# Pairing a Helical Minibinder with a Polar, Arginine-Edged Strand Surface

The target is an IPT/TIG domain-containing protein from *Streptomyces*; domains of this family have an immunoglobulin-like fold built from β-strands. The binder is an 89-residue, three-helix minibinder.

Target sequence: MPVPPNQGSTGGGDAVTLTGSHFTGTTDVRYGARRATSFMVISDTTTDTITPSGHGAVPVSVTTAGGTGTVGTFFYLPPPSFRIDPPPAGSRRTRSASPR

Starting binder sequence: SPEREERLEEKLIEAFNDLNVELQAMPAERKEILAAMRQIHRAMRNPASARELGRRAIAALKELRAKYPDLARKLDRMIRRLERILAEN

A model of the two together, with the target as the first chain:
Amino acid sequence: MPVPPNQGSTGGGDAVTLTGSHFTGTTDVRYGARRATSFMVISDTTTDTITPSGHGAVPVSVTTAGGTGTVGTFFYLPPPSFRIDPPPAGSRRTRSASPR
Amino acid sequence: SPEREERLEEKLIEAFNDLNVELQAMPAERKEILAAMRQIHRAMRNPASARELGRRAIAALKELRAKYPDLARKLDRMIRRLERILAEN
């Protein structure tokens, strides 16, 4: 399932579509300081990317002959955490905490 | 080595970006070509290694070359470049 365009895993590899303007001639796409794993310009307003690994909230930038612009912010979601000890059994909402 | 893997990956990404820039300059039939290249793009999501990334890209470009003879020269240049990168690294 595709993730929302502005968030993804810290391990990268998520397909993210950028929307904006003046994407024709893009030579570089970055998520913070890291290059997108891959990018593909679809139209002057749409660019598909594959995210690199990272952490936190980073600017997403696009570089053309006209310069570098920020097209948005991408949020790296931390991986799920789990406990060694099971949570108390009093709640009937156990699905999120139960291992499969 | 991890440094060699990163260097190989960077060279492959650079080659792919160069192809993308070349295709941006071509107006005709872009929608069908872009749809096919999106499949290549998705193949780059979770490669097992930089070498596997390069092999998948070459396979996909060969499929594109068969579908779009008008792009054969550009795609052949890119395929040869990727093959050279894999052979030298």

Every structure and every effect described here was computed, not measured: each reported effect rests on how a structure prediction model scored the interface.

The site poses a mixed chemical problem. Its strands offer a nonpolar patch, with Phe39, Met40, Val41, Ile42 and Ile50, but threonines and serines such as Thr27, Thr37 and Ser38 are interspersed with it. Arg34 and Arg35 add positive charge on one loop, Asp14 and Asp48 add negative charge elsewhere, and glycine-rich loops expose backbone polar groups. A binder must therefore cover greasy surface without leaving charges and hydrogen-bonding groups unanswered. The starting binder was the first reference, and the model did not place it confidently on the target, so its individual contacts could not be read.

## L34N

This variant replaced Leu34, in the binder's helix 2, with asparagine. It was predicted to be tolerated, with binding essentially unchanged, and the reference stayed as it was. The replacement exchanged a nonpolar side chain for a polar amide of similar size. Neither version was placed reliably against the target, so the contacts do not explain the flat result.

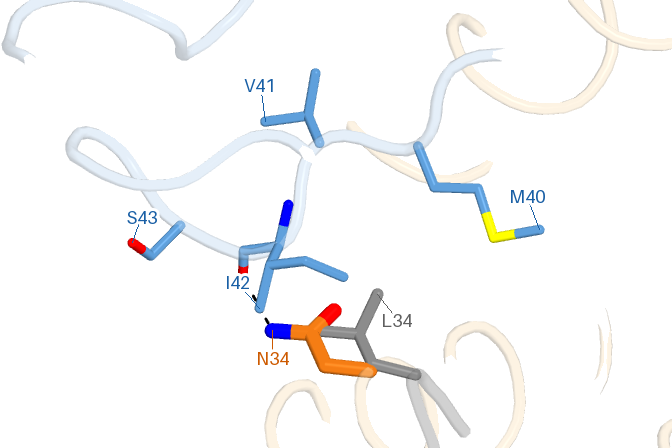
Close-up of L34N, with the old side chain in gray, the new one in orange and target residues Met40, Val41, Ile42 and Ser43 in blue. Throughout, dashed lines are the polar contacts of just the one model drawn; some don't hold up in repeat predictions, and the text doesn't count them.

## Q24T

Here Gln24, in helix 1 of the binder, became threonine, a shorter side chain that keeps some polarity. The prediction put the variant level with the reference, which was retained. With no dependable placement before or after, nothing could be said about which target groups either side chain met.

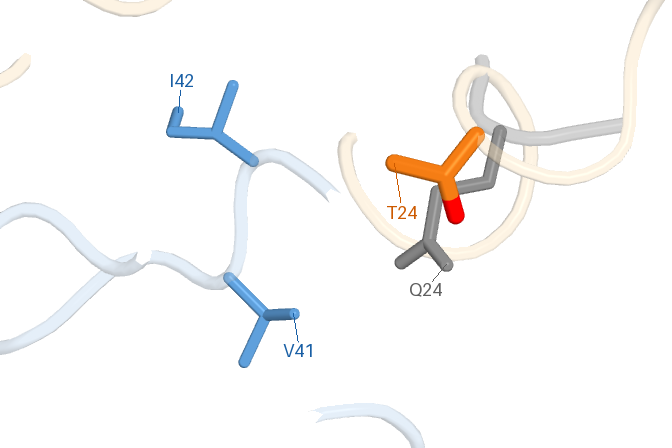
Close-up of Q24T, with the old binder laid onto the new pose and target residues Val41 and Ile42 drawn.

## H41R

The replacement of His41, in helix 2, with arginine was predicted to impair binding, and the reference kept its histidine. Arginine is longer than histidine and carries a full positive charge. That extra bulk and charge may have suited the site poorly, but the model gave no trustworthy contacts for either residue with which to test the idea.

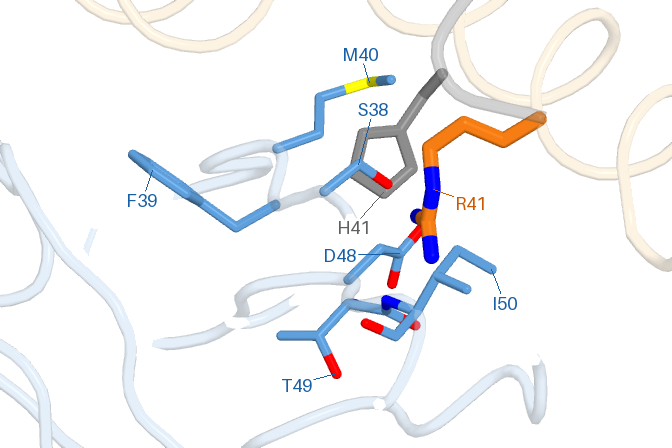
Close-up of H41R, with target residues Ser38, Phe39, Met40, Asp48, Thr49 and Ile50 drawn.

## L34M

Position 34 of the binder was changed again, this time from leucine to methionine, which is also nonpolar but more flexible. The variant neither gained nor lost in the prediction, so Leu34 remained in the reference. The change was chemically conservative, which may be why it mattered little; the uncertain placement offered no further evidence.

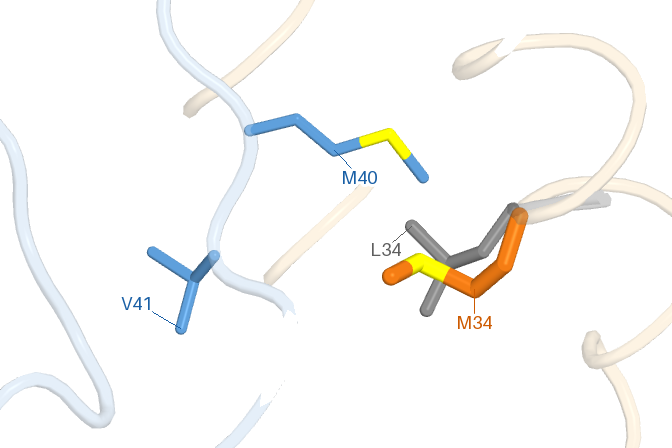
Close-up of L34M, with the old binder laid onto the new pose and target residues Met40 and Val41 drawn.

## H41F

Phenylalanine in place of the binder's His41 came out behind in the prediction, and the reference was unchanged. This replacement kept an aromatic ring but removed histidine's ability to form side-chain hydrogen bonds. Together with H41R, it suggests that neither a ring alone nor a polar, charged chain alone replaces what histidine offers. The contacts themselves were still unresolved.

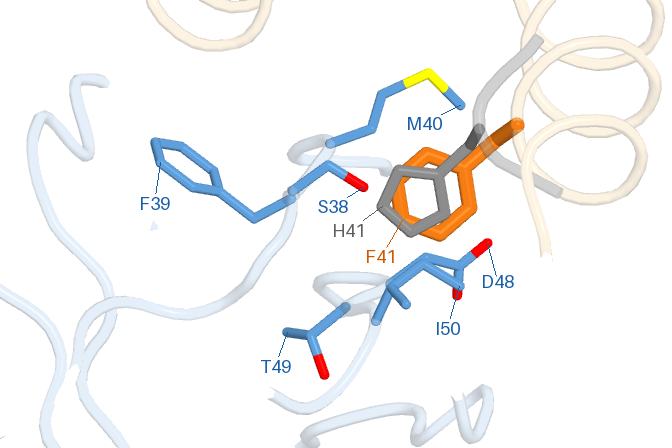
Close-up of H41F, with target residues Ser38, Phe39, Met40, Asp48, Thr49 and Ile50 drawn.

## Q24W

Tryptophan, far larger than the glutamine it replaced at position 24 in helix 1, was predicted to be tolerated, with no real change in binding. The reference kept Gln24. Since threonine had given the same flat result, neither shrinking nor greatly enlarging this side chain moved the prediction. No reliable contacts were available to show why.

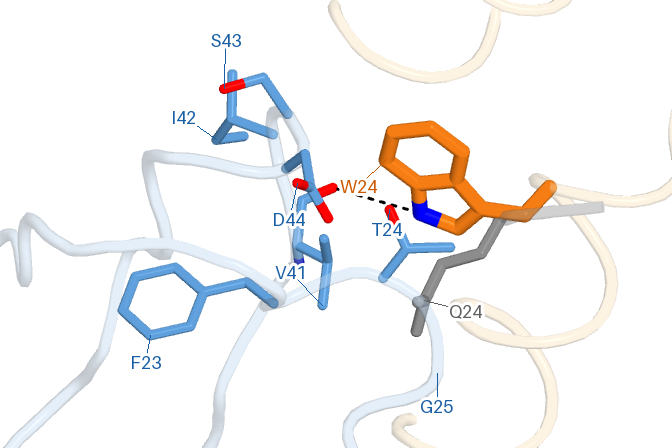
Close-up of Q24W, with target residues Phe23, Thr24, Gly25, Val41, Ile42, Ser43 and Asp44 drawn.

## E10S + M37T + M44Y

Three binder residues changed together: Glu10 in helix 1 became serine, while in helix 2 Met37 became threonine and Met44 became tyrosine. The combination was predicted to be damaging, and none of it was carried forward. It removed one negative charge and two flexible nonpolar side chains, any of which might have been useful on this surface. The interface was not modelled confidently, and the three effects cannot be separated.

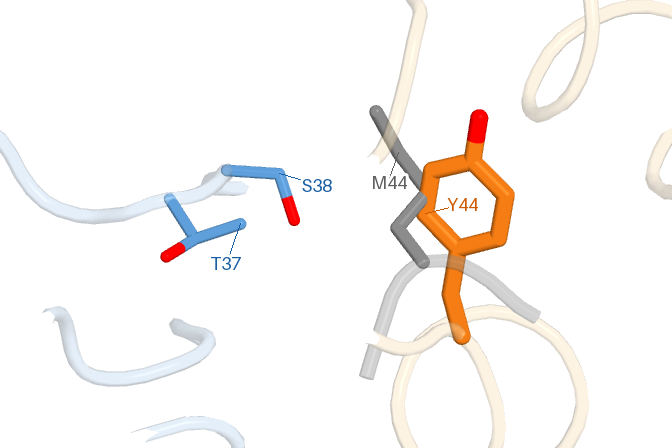
Close-up of M44Y, with target residues Thr37 and Ser38 drawn.

## L34K

Lysine at position 34 of the binder put a long, positively charged chain where leucine had been. Predicted binding did not shift appreciably, and Leu34 stayed. In the variant, Lys34 only grazed target residues Met40 and Ile42. Such light contact may be why even a new charge made no clear difference.

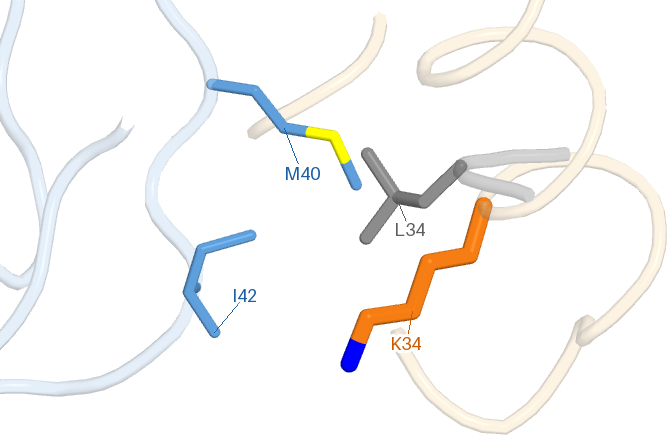
Close-up of L34K, with the old binder laid onto the new pose and target residues Met40 and Ile42 drawn.

## N46L

Asn46 lies in the loop that follows helix 2 of the binder. Its replacement by leucine, which trades a polar side chain for a nonpolar one, was predicted to be neutral, and the asparagine was retained. Neither side chain had a dependable position at the interface, so the result remained unexplained.

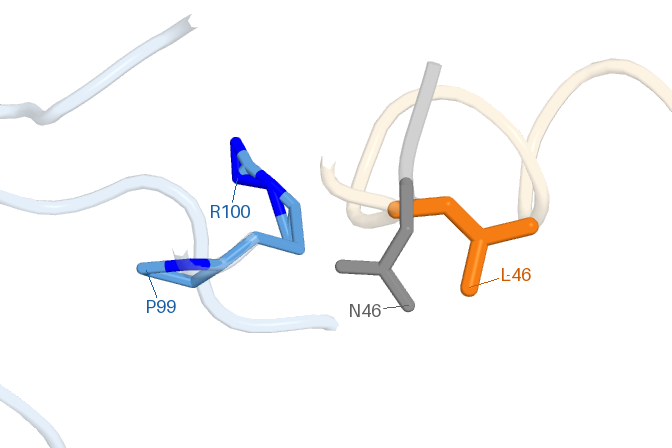
Close-up of N46L, with the old binder laid onto the new pose and target residues Pro99 and Arg100 drawn.

## N17T

Asn17, in helix 1, was replaced with threonine, and the variant came out ahead in the prediction. It became the new reference, so Thr17 was carried forward. Where Asn17 had no reliable contacts, Thr17 made slight ones with target residues Thr27 and Arg35. Threonine's methyl group may suit this mixed surface better than an amide, though such light contacts are thin support for a clear gain.

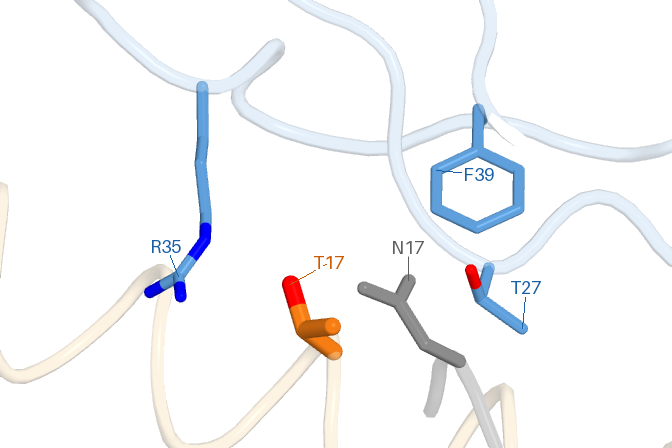
Close-up of N17T, with target residues Thr27, Arg35 and Phe39 drawn.

## N20D + R30I + L53F

This variant combined Asn20 to aspartate in helix 1, Arg30 to isoleucine in helix 2 and Leu53 to phenylalanine in helix 3. It was predicted to diminish binding severely, and the reference was kept. In that reference, the side chain of Asn20 hydrogen-bonded to the backbone of target Phe39 and also packed against that residue. Leu53 lay against target Thr37, while Arg30 had no lasting contact. None of these interactions was confidently modelled in the variant. Losing the contacts of Asn20 and Leu53 may have contributed, but the trio does not show which replacement did the harm.

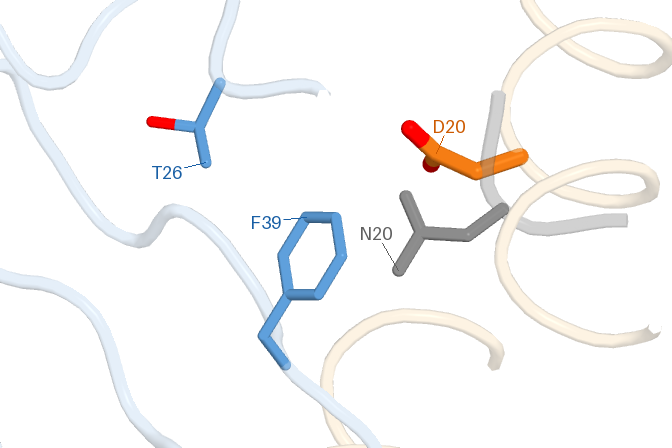
Close-up of N20D, with the variant laid onto the earlier design's pose and target residues Thr26 and Phe39 drawn.

## E6L

Leucine replaced Glu6, near the start of helix 1, and was predicted to be advantageous. The reference now carried Leu6 along with Thr17. Glu6 had formed a salt bridge with target Arg34; Leu6 instead rested against the same arginine. An arginine side chain has a nonpolar stretch as well as a charge, so leucine may have gained enough from that stretch to offset the lost ion pair.

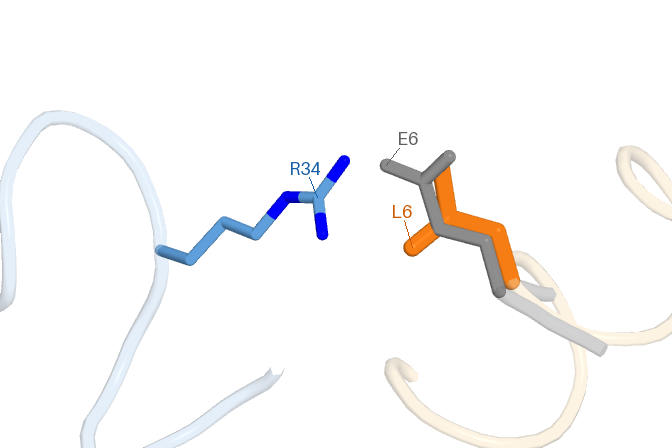
Close-up of E6L, with target residue Arg34 drawn.

## E9K + E14K + R38S

Two glutamates of helix 1, Glu9 and Glu14, became lysines, and Arg38 of helix 2 became serine. The prediction was strongly damaging, and the reference stood. Glu9 had hydrogen-bonded to target Ser53, Glu14 had lightly touched target Arg35, and the binder's Arg38 had packed against target Met40. After the changes, none of these positions had a reliable placement. Two added positive charges close to the target's arginines probably meant repulsion, although the loss of Arg38 could also have mattered.

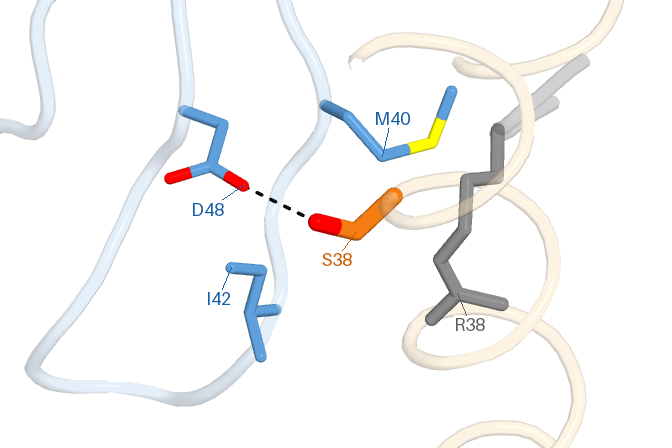
Close-up of R38S, with target residues Met40, Ile42 and Asp48 drawn.

## E9Q + L34T + R45W

Glutamine replaced Glu9 in helix 1, threonine replaced Leu34 in helix 2, and tryptophan replaced Arg45 in the following loop. Together they were predicted to impair binding, so the reference was retained. Gln9 lost the hydrogen bond to target Ser53. Thr34 moved from target Met40 to Ile42, and Trp45 exchanged target Ala15 for Thr37 while staying against Ile50. The whole binder also shifted: its Arg38 gained a salt bridge with target Asp48, but Ile13 and Val21 lost their packing on target Arg35 and Thr27. The larger, uncharged tryptophan may have helped force that shift, but the combination leaves the cause open.

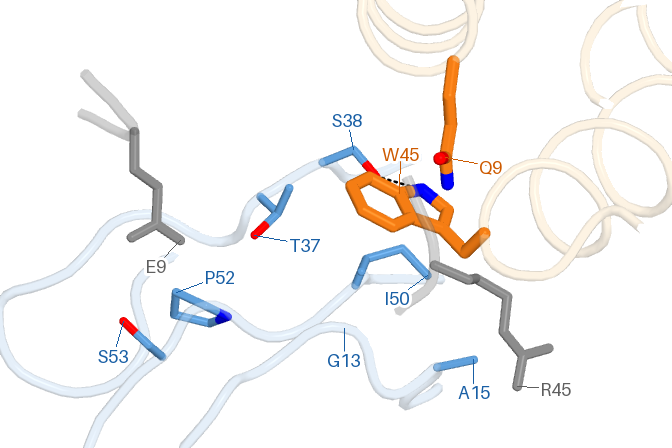
Close-up of R45W and E9Q, with target residues Gly13, Ala15, Thr37, Ser38, Ile50, Pro52 and Ser53 drawn.

## A66E

Ala66, in helix 3, was replaced with glutamate. Predicted binding held steady, and alanine remained in the reference. Neither residue made a lasting contact with the target, which probably explains why a change in both size and charge had so little effect.

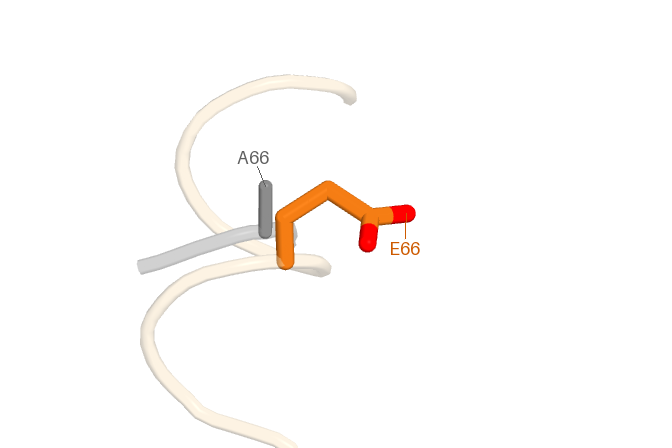
Close-up of A66E, where no target residue is close enough to be drawn.

## I13S + V21I + H41V

In helix 1, Ile13 became serine and Val21 became isoleucine; in helix 2, His41 became valine. The variant came out behind in the prediction, and nothing was carried forward. His41 had hydrogen-bonded to target Ser38 and packed against Ser38, Phe39, Asp48, Thr49 and Ile50, whereas Val41 kept only Ile50. Ser13 kept its contact with target Thr37 but lost Arg35, and Ile21 stayed on Thr27 as valine had. The loss of histidine's broad contacts is a likely contributor, in keeping with the two single replacements at position 41, but this variant does not isolate it.

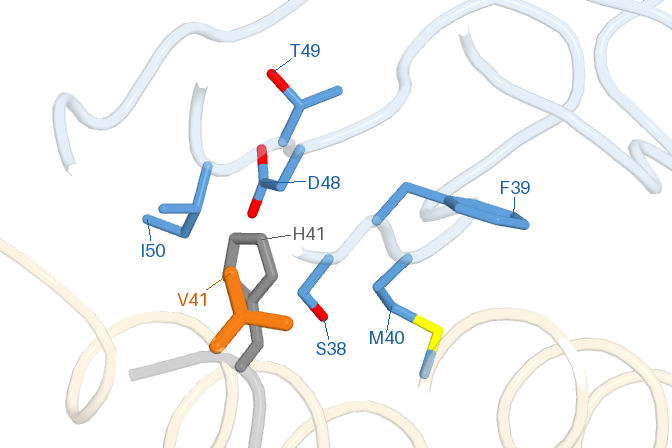
Close-up of H41V, with target residues Ser38, Phe39, Met40, Asp48, Thr49 and Ile50 drawn.

## E10D + N46H

Glu10 in helix 1 was shortened to aspartate, and Asn46 in the loop after helix 2 became histidine. The pair was predicted to boost binding by a large margin, and both entered the reference. Glu10 had made no lasting contact, whereas Asp10 formed a salt bridge with target Arg34. Position 46 kept its backbone-to-backbone hydrogen bond with target Gly13, while His46 added packing on Gly13 and Asp14 and a hydrogen bond to Asp14. Elsewhere, the binder's Glu9 also paired with target Arg34. Opposite charges meeting at Arg34 and a new polar contact at Asp14 plausibly both helped, but their shares are unknown.

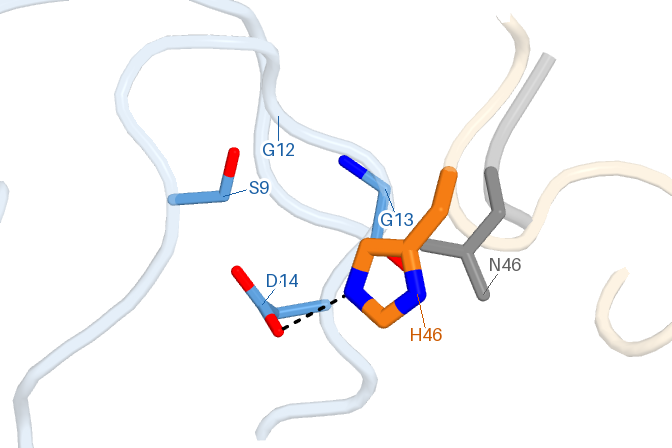
Close-up of N46H, with target residues Ser9, Gly12, Gly13 and Asp14 drawn.

## N20A + L34H

Asn20 in helix 1 became alanine and Leu34 in helix 2 became histidine. Taken together, they were predicted to be tolerated, leaving binding about where it was, and the reference kept both original residues. Ala20 lost the hydrogen bonds that Asn20 had made to target Ser38 and to the backbone of target Phe39, yet still packed against Phe39. His34 kept contact with target Met40 and added Ile42. The added contact may have balanced the lost polar ones, though the pair cannot confirm this.

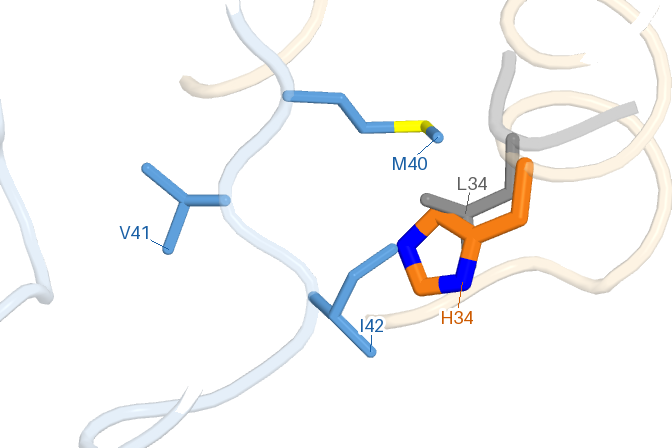
Close-up of L34H, with target residues Met40, Val41 and Ile42 drawn.

## I13S + N20A + A48P

Serine replaced Ile13 and alanine replaced Asn20, both in helix 1, while proline replaced Ala48 in the loop after helix 2. This variant was predicted to improve binding, and all three replacements joined the reference. Ser13 still packed against target Arg35 and Thr37. Ala20 gave up its hydrogen bonds but stayed against target Phe39, and position 48 touched nothing steadily before or after. Nearby, the binder's Glu14 gained contact with target Arg35, Phe16 moved from target Thr37 to Ser38, and Thr17 reached Phe39. Smaller side chains at 13 and 20 may have let helix 1 settle more closely, but the gain belongs to the trio as a whole.

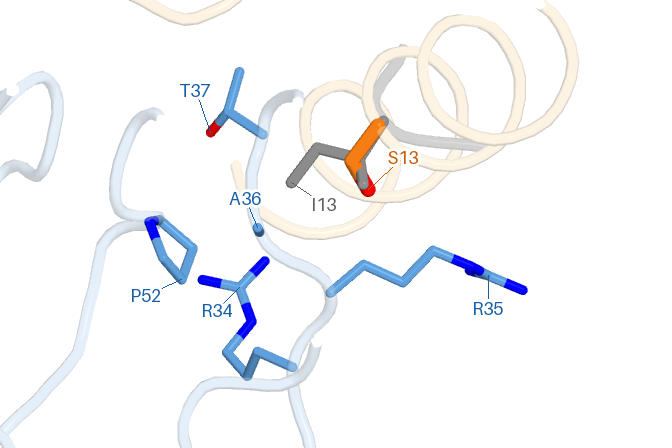
Close-up of I13S, with target residues Arg34, Arg35, Ala36, Thr37 and Pro52 drawn.

## The best design

The last reference was the best design overall. It carried E6L, E10D, I13S, N17T, N20A, N46H and A48P, was predicted to bind far better than the starting binder, and had a confidently modelled interface.

Final binder sequence: SPERELRLEDKLSEAFTDLAVELQAMPAERKEILAAMRQIHRAMRHPPSARELGRRAIAALKELRAKYPDLARKLDRMIRRLERILAEN

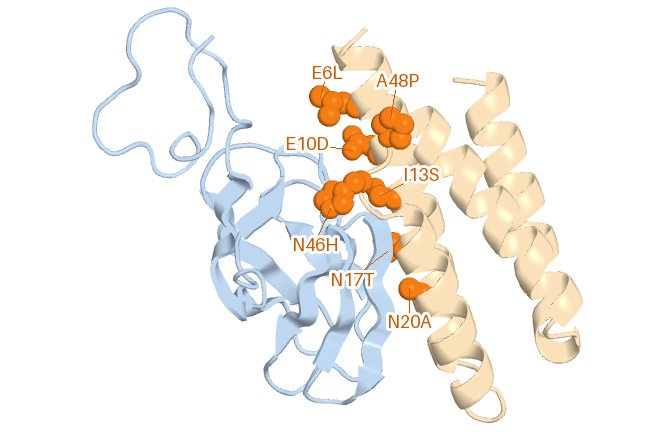
The whole final complex, with the target in pale blue, the binder in pale orange and the side chains that differ from the start shown as orange spheres.

## What this target wants from a binder

The predictions favor a helix 1 that brings negative charge to the target's Arg34 and Arg35. In the final model, Glu9 and Asp10 pair with Arg34, Glu14 pairs with Arg35, and Glu9 also hydrogen-bonds to Ser53. Lysines at 9 and 14 belonged to a strongly damaging combination, so positive charge there is best avoided. Charge is not needed everywhere, however: leucine at position 6 was predicted to be better than glutamate.

Further along helix 1, modest side chains appear to suit the surface. Threonine at 17 was favored on its own. Serine at 13 and alanine at 20 appeared in a favorable trio, but serine at 13 also appeared in an unfavorable one, so its value is uncertain. Aspartate at 20 occurred only in a strongly damaging trio. Val21 packs against target Thr27, and isoleucine there was tried only within a losing combination.

In helix 2, His41 has the most consistent support. It hydrogen-bonds to target Ser38 and packs against Ser38, Phe39 and Ile50; arginine and phenylalanine were each predicted to be worse, and valine was part of a losing trio. Met37 and Met44 supply flexible nonpolar contact with Met40, Ser38 and Ile50, and replacing both, along with Glu10, was unfavorable. Position 34 is more permissive: asparagine, methionine and lysine were each neutral, as was histidine alongside N20A, while threonine was seen only in a losing trio.

The loop after helix 2 should answer the target's glycine-rich edge with polar groups. Arg45 hydrogen-bonds to the backbone of Gly13, and His46 engages Gly12, Gly13 and Asp14. Histidine at 46 came with a large predicted gain, shared with E10D, whereas leucine there was neutral when tested earlier. Tryptophan at 45 has only an unfavorable combination behind it.

Some positions offer little leverage. Gln24 hydrogen-bonds to the backbone of target Gly25 and Thr26 in the final model, yet threonine and tryptophan were both neutral when tried on the starting binder. Position 66 touches nothing, and changing it did not matter. Overall, the predictions favor acids facing the arginines, histidines at 41 and 46, compact residues along helix 1 and flexible nonpolar side chains over the strand patch.